# Tuning a nanobody against a bacterial alpha-beta barrel protein

The target is a bacterial stress responsive alpha-beta barrel domain-containing protein, or possibly one domain of it.

Target sequence: MIKHIVWWTLKEEAEGATAAENAEKMIRMLRELDGRIPSLMAIEASSAIAATTTEQVDVILQTVHASAEDLQAYAEHPEHVKCVGFIKAVVSGRKAIDYEV

Starting nanobody: EVQLVESGGGLVQAGGSLRLSCAASGRTSSLRFVGWFRQAPGKERTFVARIEWSDGITYYADSVKGRFTISRDNAKNTVYLQMNSLKPEDTAIYYCAAKDKKNPLSEGFYWGQGTQVTVSS

This is the structural model for those sequences.
């Protein structure tokens, strides 16, 4: 299986809202993907970033897929694509790692 | 805590049908979904179909839509995959898998040992 981890930093203001408000919207949109994308086996998203964190992070996402092929199917899925426009509009940075589990 | 046993695999001619069964035992009340995955020779394991445990909603890979049907017998804790109009490219080891809703990430996945399906031309 592949575990896909993404973390973002958010713009202070975007889409008529603060970073905190946009983080809540992102998390809601991401959590709603659960059960809507066949190749998405598990999902968790949070903005409750602990003070022990050494990187600048506002939102973290974790997903699980059966393979790299299924991760690609998730990325291309219409429900995921619907989220991408808003996410790109509110984020200032993105990093991702994928690892075998 | 959850055990999965697949059955119903075999050799079939193209255009034929097979029905796979997955008997789930143990702590099945906490399952989120049960589904089917397949691994063709030299390929990675990919999603085929799943059924949500709470509401029975089904999902299918595009390559099997209209040909495969997933269903469940609640009384027997068994999930079926009816495979119709089989093609040589459906040849694979078919795995039953279950996800426990208590463990949201990579933990709480249970896998069967797999059953071979071979579709001859």
């Amino acid at each position: 299986m592949i575990k896909h981890i993404v973390w973002w930093t958010l713009k202070e203001e975007a889409e008529g809202a603060t970073a905190a408000e946009n983080a809540e919207k992102m998390i809601r949109m991401l959590r709603e993907l659960d059960g809507r994308i066949p190749s998405l086996m598990a999902i968790e998203a949070s903005s409750a970033i602990a003070a022990t964190t050494t990187e600048q992070v506002d939102v973290i996402l974790q997903t699980v897929h059966a393979s790299a092929e299924d991760l690609q199917a998730y990325a291309e899925h219409p429900e995921h694509v619907k989220c991408v426009g808003f996410i790109k509009a509110v984020v200032s940075g993105r990093k991702a790692i994928d690892y075998e589990v | 805590e959850v055990q999965l046993v697949e059955s119903g695999g075999g050799l079939v001619q193209a255009g034929g049908s097979l029905r796979l069964s997955c008997a789930a035992s143990g702590r099945t009340s906490s399952l989120r979904f049960v589904g089917w995955f397949r691994q063709a020779p030299g390929k990675e394991r990919t999603f085929v179909a799943r059924i949500e445990w709470s509401d029975g909603i089904t999902y299918y890979a595009d390559s099997v839509k209209g040909r495969f049907t997933i269903s469940r017998d609640n009384a027997k804790n068994t999930v079926y995959l009816q495979m119709n109009s089989l093609k040589p490219e459906d040849t694979a080891i078919y795995y039953c898998a279950a996800k426990d809703k208590k463990n949201p990430l990579s933990e709480g996945f249970y896998w069967g040992q797999g059953t071979q399906v071979t579709v001859s031309s």

The target site includes a hydrophobic strand surface (M1, M41, A42, V64), the charged residues K3 and E44, a loop running from D34 to L40, and a helix at A68–D70. Numbering is sequential along each chain, without an antibody scheme. All structures and outcomes here are computed rather than measured, reflecting how a prediction model rates each interface.

## R50P and F109Y

Q: What happens with proline in the binder's CDR2 and tyrosine in its CDR3?

A: Predicted affinity falls. Binder R50 hydrogen-bonds to the backbone of target P38 and L40, which proline's side chain cannot do. Tyrosine adds a hydroxyl where F109 meets the hydrophobic surface. The mutant has no reliable pose, so either explanation is tentative.

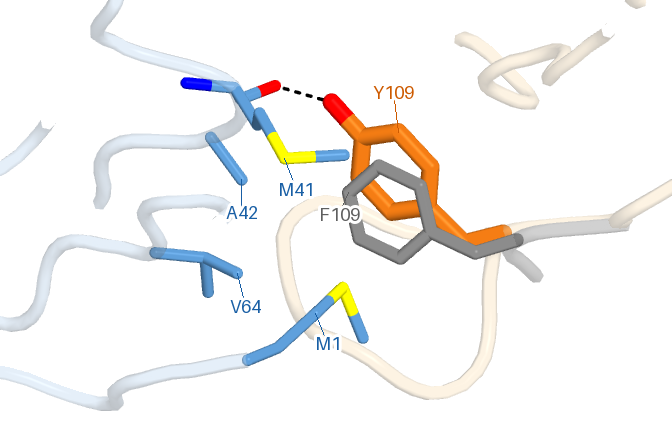
F109Y beside target M1, M41, A42 and V64, with the old side chain gray, the new orange and the target blue. In every panel, a dashed line is a polar contact in that particular model; the description keeps to bonds found in a majority of the models.

## L105M and F109M

Q: How do two methionines fare in CDR3?

A: They are predicted to diminish binding. Binder L105 rests against target E44 and Q62, while F109 covers the hydrophobic surface. Flexible methionines may fit less snugly, but their placement is uncertain.

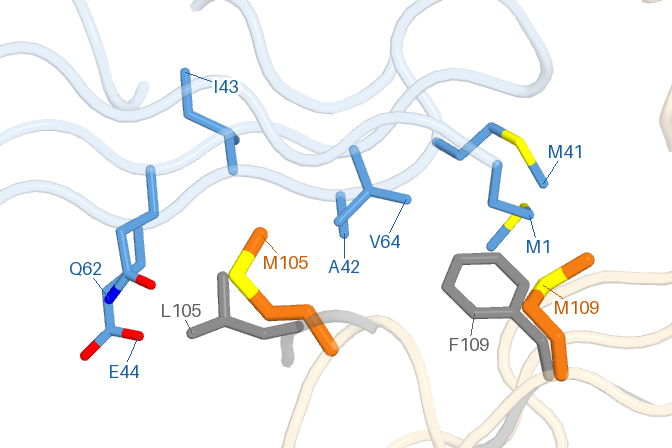
L105M and F109M with target M1, M41, E44, Q62 and V64.

## R50I and F109M

Q: What if F109M is paired with isoleucine at binder position 50?

A: Predicted binding is reduced, and the model cannot settle on a complex. Isoleucine cannot supply arginine's hydrogen bonds to the target loop, though F109M may share the blame.

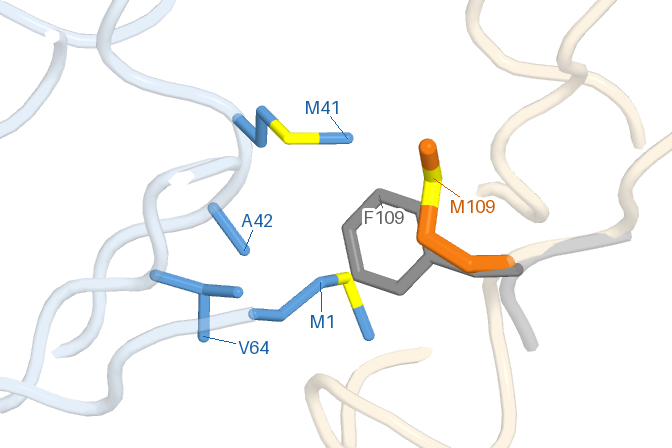
F109M, overlaid on the parent's pose, with target M1, M41, A42 and V64.

## R32K and L105I

Q: What do conservative mutations in CDR1 and CDR3 do?

A: Predicted affinity rises sharply, and this mutant becomes the parent sequence. Binder K32 keeps arginine's salt bridge to target D34. I105 extends its packing beyond target E44 and Q62 to A42, I43 and V64, while binder S106 gains a hydrogen bond to target K3. Broader strand contact plausibly helps, but neither mutation is tested alone.

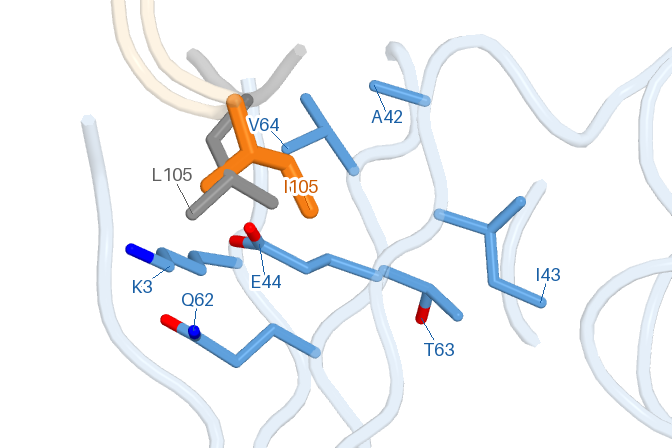
L105I with target A42, I43, E44, Q62 and V64.

## F109I

Q: How does isoleucine compare with this CDR3 phenylalanine?

A: It is predicted to boost binding and is carried forward. Both side chains touch target M1, M41 and V64, so the ring appears dispensable. Binder K99 now reaches target A42, while S106 loses its bond to target K3. The smaller hydrophobe may let CDR3 settle more comfortably.

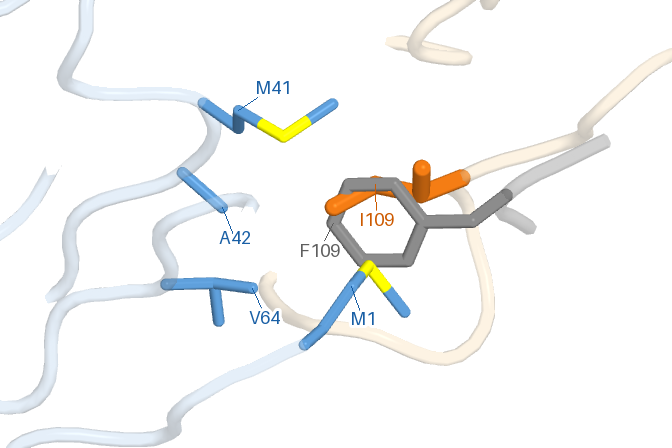
F109I with target M1, M41, A42 and V64.

## F33L and I105A

Q: What follows from shrinking side chains in CDR1 and CDR3?

A: Predicted affinity falls steeply. In the parent sequence, F33 lies against target M41, and I105 now touches only target E44 and Q62. Trimming both may loosen the packing, but no trustworthy pose confirms this.

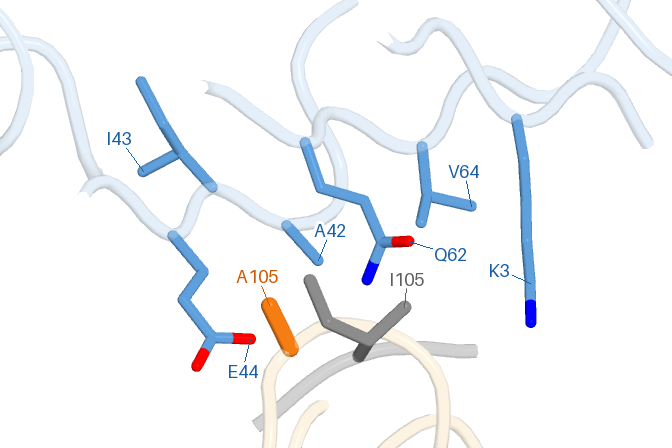
I105A with target A42, E44, Q62 and V64.

## N103L and I105A

Q: And if I105A comes with a nearby CDR3 leucine instead?

A: Predicted binding is improved, and both mutations are kept. Binder A105 trades packing against target E44 and Q62 for a backbone hydrogen bond to that glutamate. Position 103 has no consistent contact before or after, leaving its role unexplained. Alanine's acceptance here casts suspicion on F33L in the previous mutant.

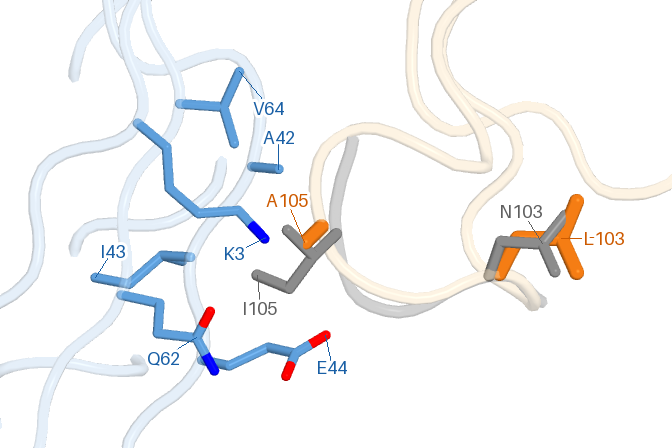
I105A and N103L with target A42, E44, Q62 and V64.

## A105L and S106D

Q: What about leucine and aspartate side by side in CDR3?

A: This mutant is predicted to bind better and becomes the parent sequence. L105 gives up the backbone bond but spreads across target A42, I43, E44, Q62 and V64. D106 keeps serine's contact with target V64, adds V101 and forms a salt bridge with K3. Fuller packing and charge pairing may both contribute.

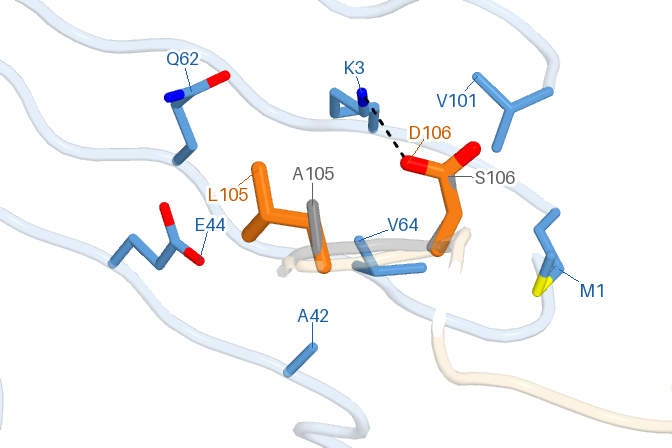
A105L and S106D with target K3, E44, Q62, V64 and V101.

## F33D and P104T

Q: How does the binder respond to aspartate in CDR1 and threonine in CDR3?

A: Predicted binding is greatly reduced, with no dependable pose. Aspartate puts a charge where F33 meets the nonpolar target M41, probably a poor match. Binder P104 only grazes target E44, but its rigidity may support CDR3.

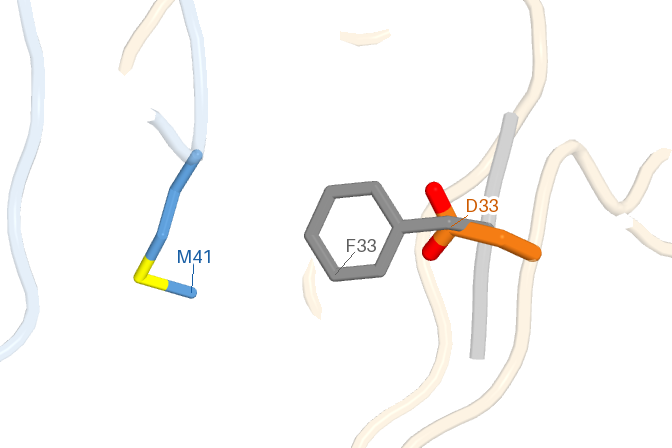
F33D with target M41.

## R50M and L105R

Q: What if CDR2 loses an arginine and CDR3 gains one?

A: The mutant is predicted to bind far worse, and its geometry is uncertain. Methionine cannot replace R50's hydrogen bonds to the target loop. R105 may also be too long and polar for leucine's place on the strands, despite the acidic target E44 nearby.

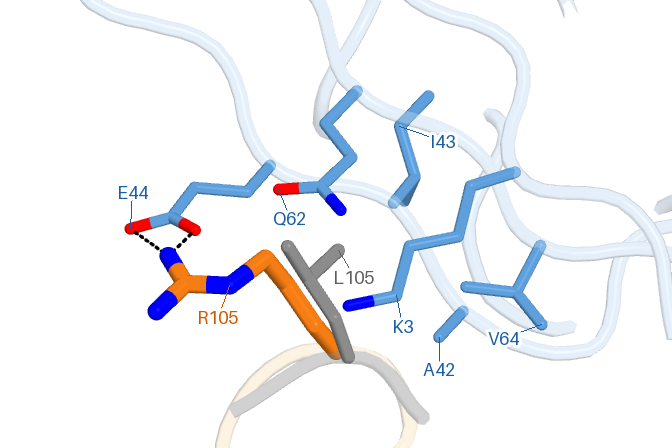
L105R with target K3, A42, E44, Q62 and V64.

## F33S and Y59L

Q: What comes of replacing aromatic rings in CDR1 and CDR2?

A: Predicted affinity falls. S33 loses target M41. L59 keeps target P38 but drops tyrosine's packing against G35 and R36 and its hydrogen bond to the G35 backbone. New contacts from binder T46 to target D70, and binder R50 to target I37, apparently do not compensate.

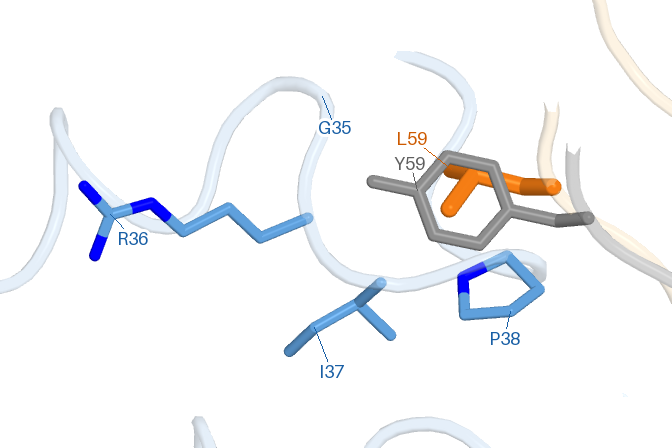
Y59L with target G35, R36, I37 and P38.

## Y59N and D106W

Q: How do asparagine in CDR2 and tryptophan in CDR3 fare?

A: They are predicted to diminish binding. Of tyrosine's target partners, N59 retains only P38. W106 touches target K3, V64 and V101 but forfeits the salt bridge, and binder L105 loses target A42. Bulk seems a poor substitute for the missing polar bonds.

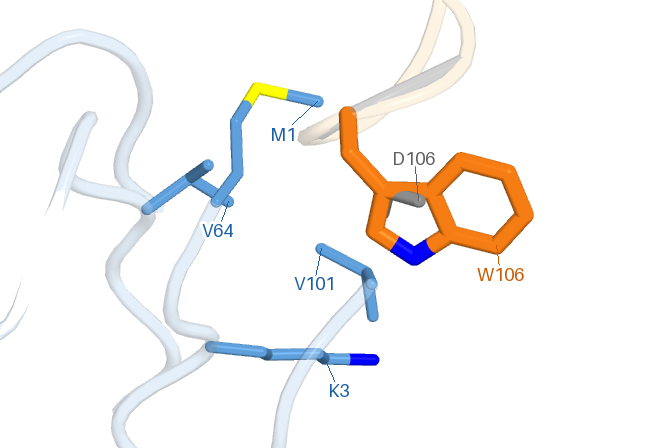
D106W with target M1, K3, V64 and V101.

## L105I and I109V

Q: What does subtly reshaping two CDR3 hydrophobes do?

A: Predicted binding is reduced. I105 adds contact with target T63 and a backbone hydrogen bond to target E44. However, V109 keeps only target M1, losing M41 and V64. Binder D106 also loses target V64 and V101, and Y59 loses target R36. Valine may be too short to span the hydrophobic surface.

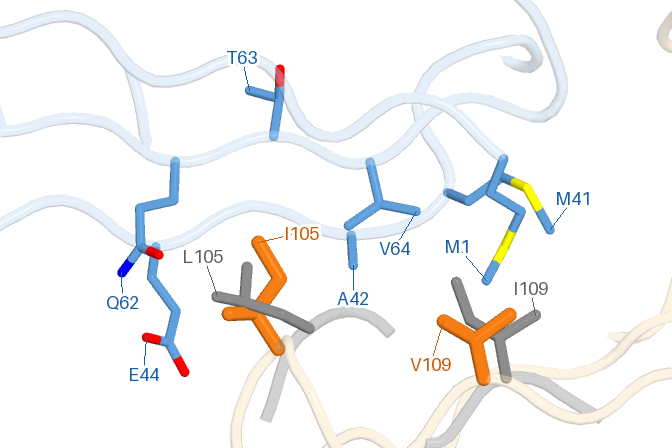
L105I and I109V with target M1, M41, E44, T63 and V64.

## F33Y and R50L

Q: What happens with an added hydroxyl in CDR1 and leucine in CDR2?

A: Predicted affinity falls sharply. Y33 swaps packing against target M41 for a hydrogen bond to its backbone. L50 loses arginine's hold on target P38 and L40, and Y59 slips off target R36. The weakened grip on that loop is a likely cause.

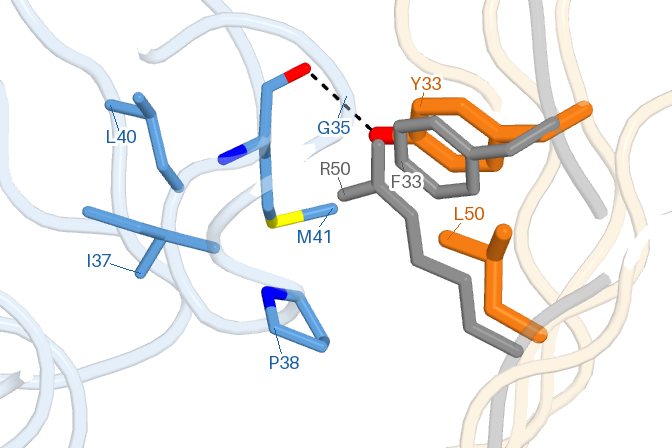
R50L and F33Y with target P38, L40 and M41.

## F33M and E52Y

Q: What about methionine in CDR1 with tyrosine in CDR2?

A: This mutant is predicted to bind much worse. M33 still touches target M41. Y52 packs against target G35 and hydrogen-bonds to its backbone, where glutamate hardly reaches. Binder T46 gains target D70, while Y59 loses target R36. These contacts do not explain so large a drop.

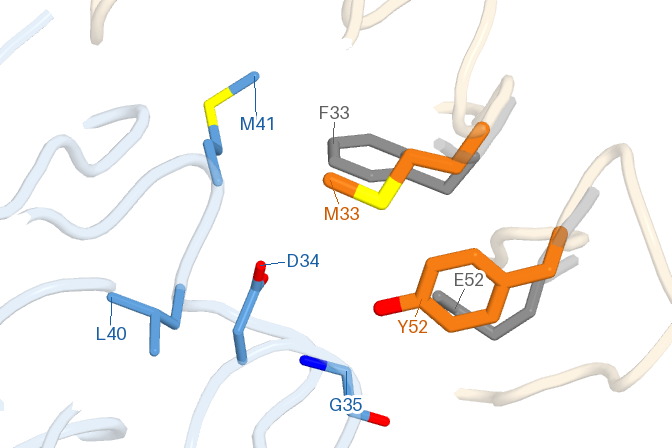
F33M and E52Y with target D34, G35, L40 and M41.

## F33S and A97I

Q: What if a CDR1 side chain shrinks while one in CDR3 grows?

A: Predicted binding is strongly reduced. S33 lets go of target M41, while I97 turns alanine's glancing contact with it into packing. Binder R50 gains a backbone partner in target G35 but loses its P38 packing and L40 hydrogen bond, and Y59 loses target R36. Reaching M41 from elsewhere may disturb the fit along the loop.

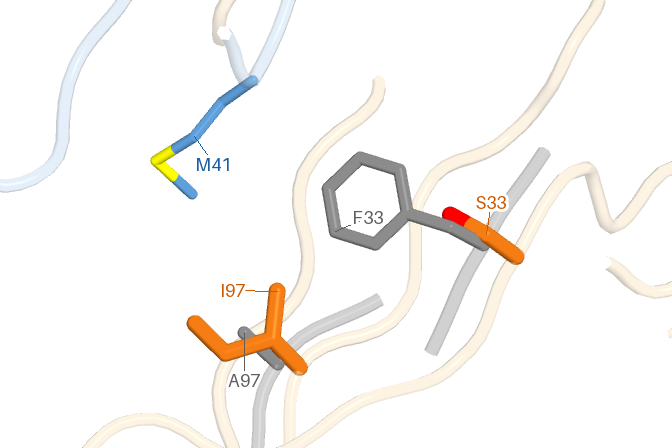
A97I and F33S with target M41.

## The resulting design

The best design carries R32K, N103L, S106D and F109I, with position 105 back at leucine. It is predicted to bind far better than the start, with a confidently modelled interface.

Final sequence: EVQLVESGGGLVQAGGSLRLSCAASGRTSSLKFVGWFRQAPGKERTFVARIEWSDGITYYADSVKGRFTISRDNAKNTVYLQMNSLKPEDTAIYYCAAKDKKLPLDEGIYWGQGTQVTVSS

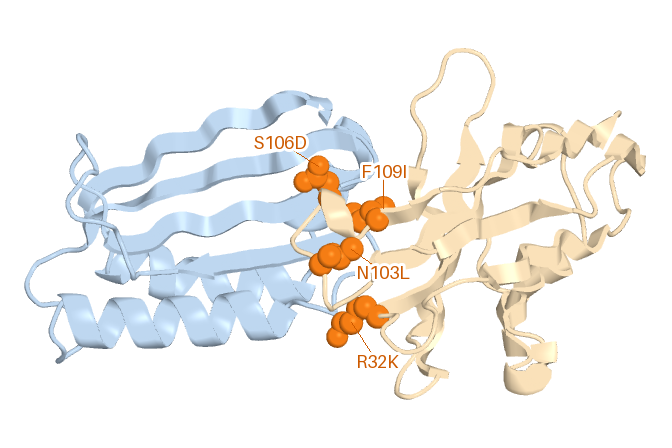
The final complex, with the target pale blue, the binder pale orange and side chains that differ from the start as orange spheres.

## What this target wants

Along the target's strands, the predictions favor medium-sized hydrophobes beside an acid: binder I109 over target M1, M41 and V64, L105 across target A42–E44 and Q62, and D106 paired with target K3. Position 105 is adaptable, since isoleucine and alanine also appear in mutants with improved predicted binding.

At the target loop, they favor long hydrogen-bond donors that reach the backbone, namely binder R50 and Y59. Binder F33 and framework F37 and W111 set aromatic rings against target M41, while framework residues 44–47, never varied, meet target S67–D70.

The predictions argue against replacing binder F33, R50 or Y59, shortening I109 to valine, or placing arginine at 105 or tryptophan at 106. Each warning rests on paired mutations, so the individual costs remain inferred.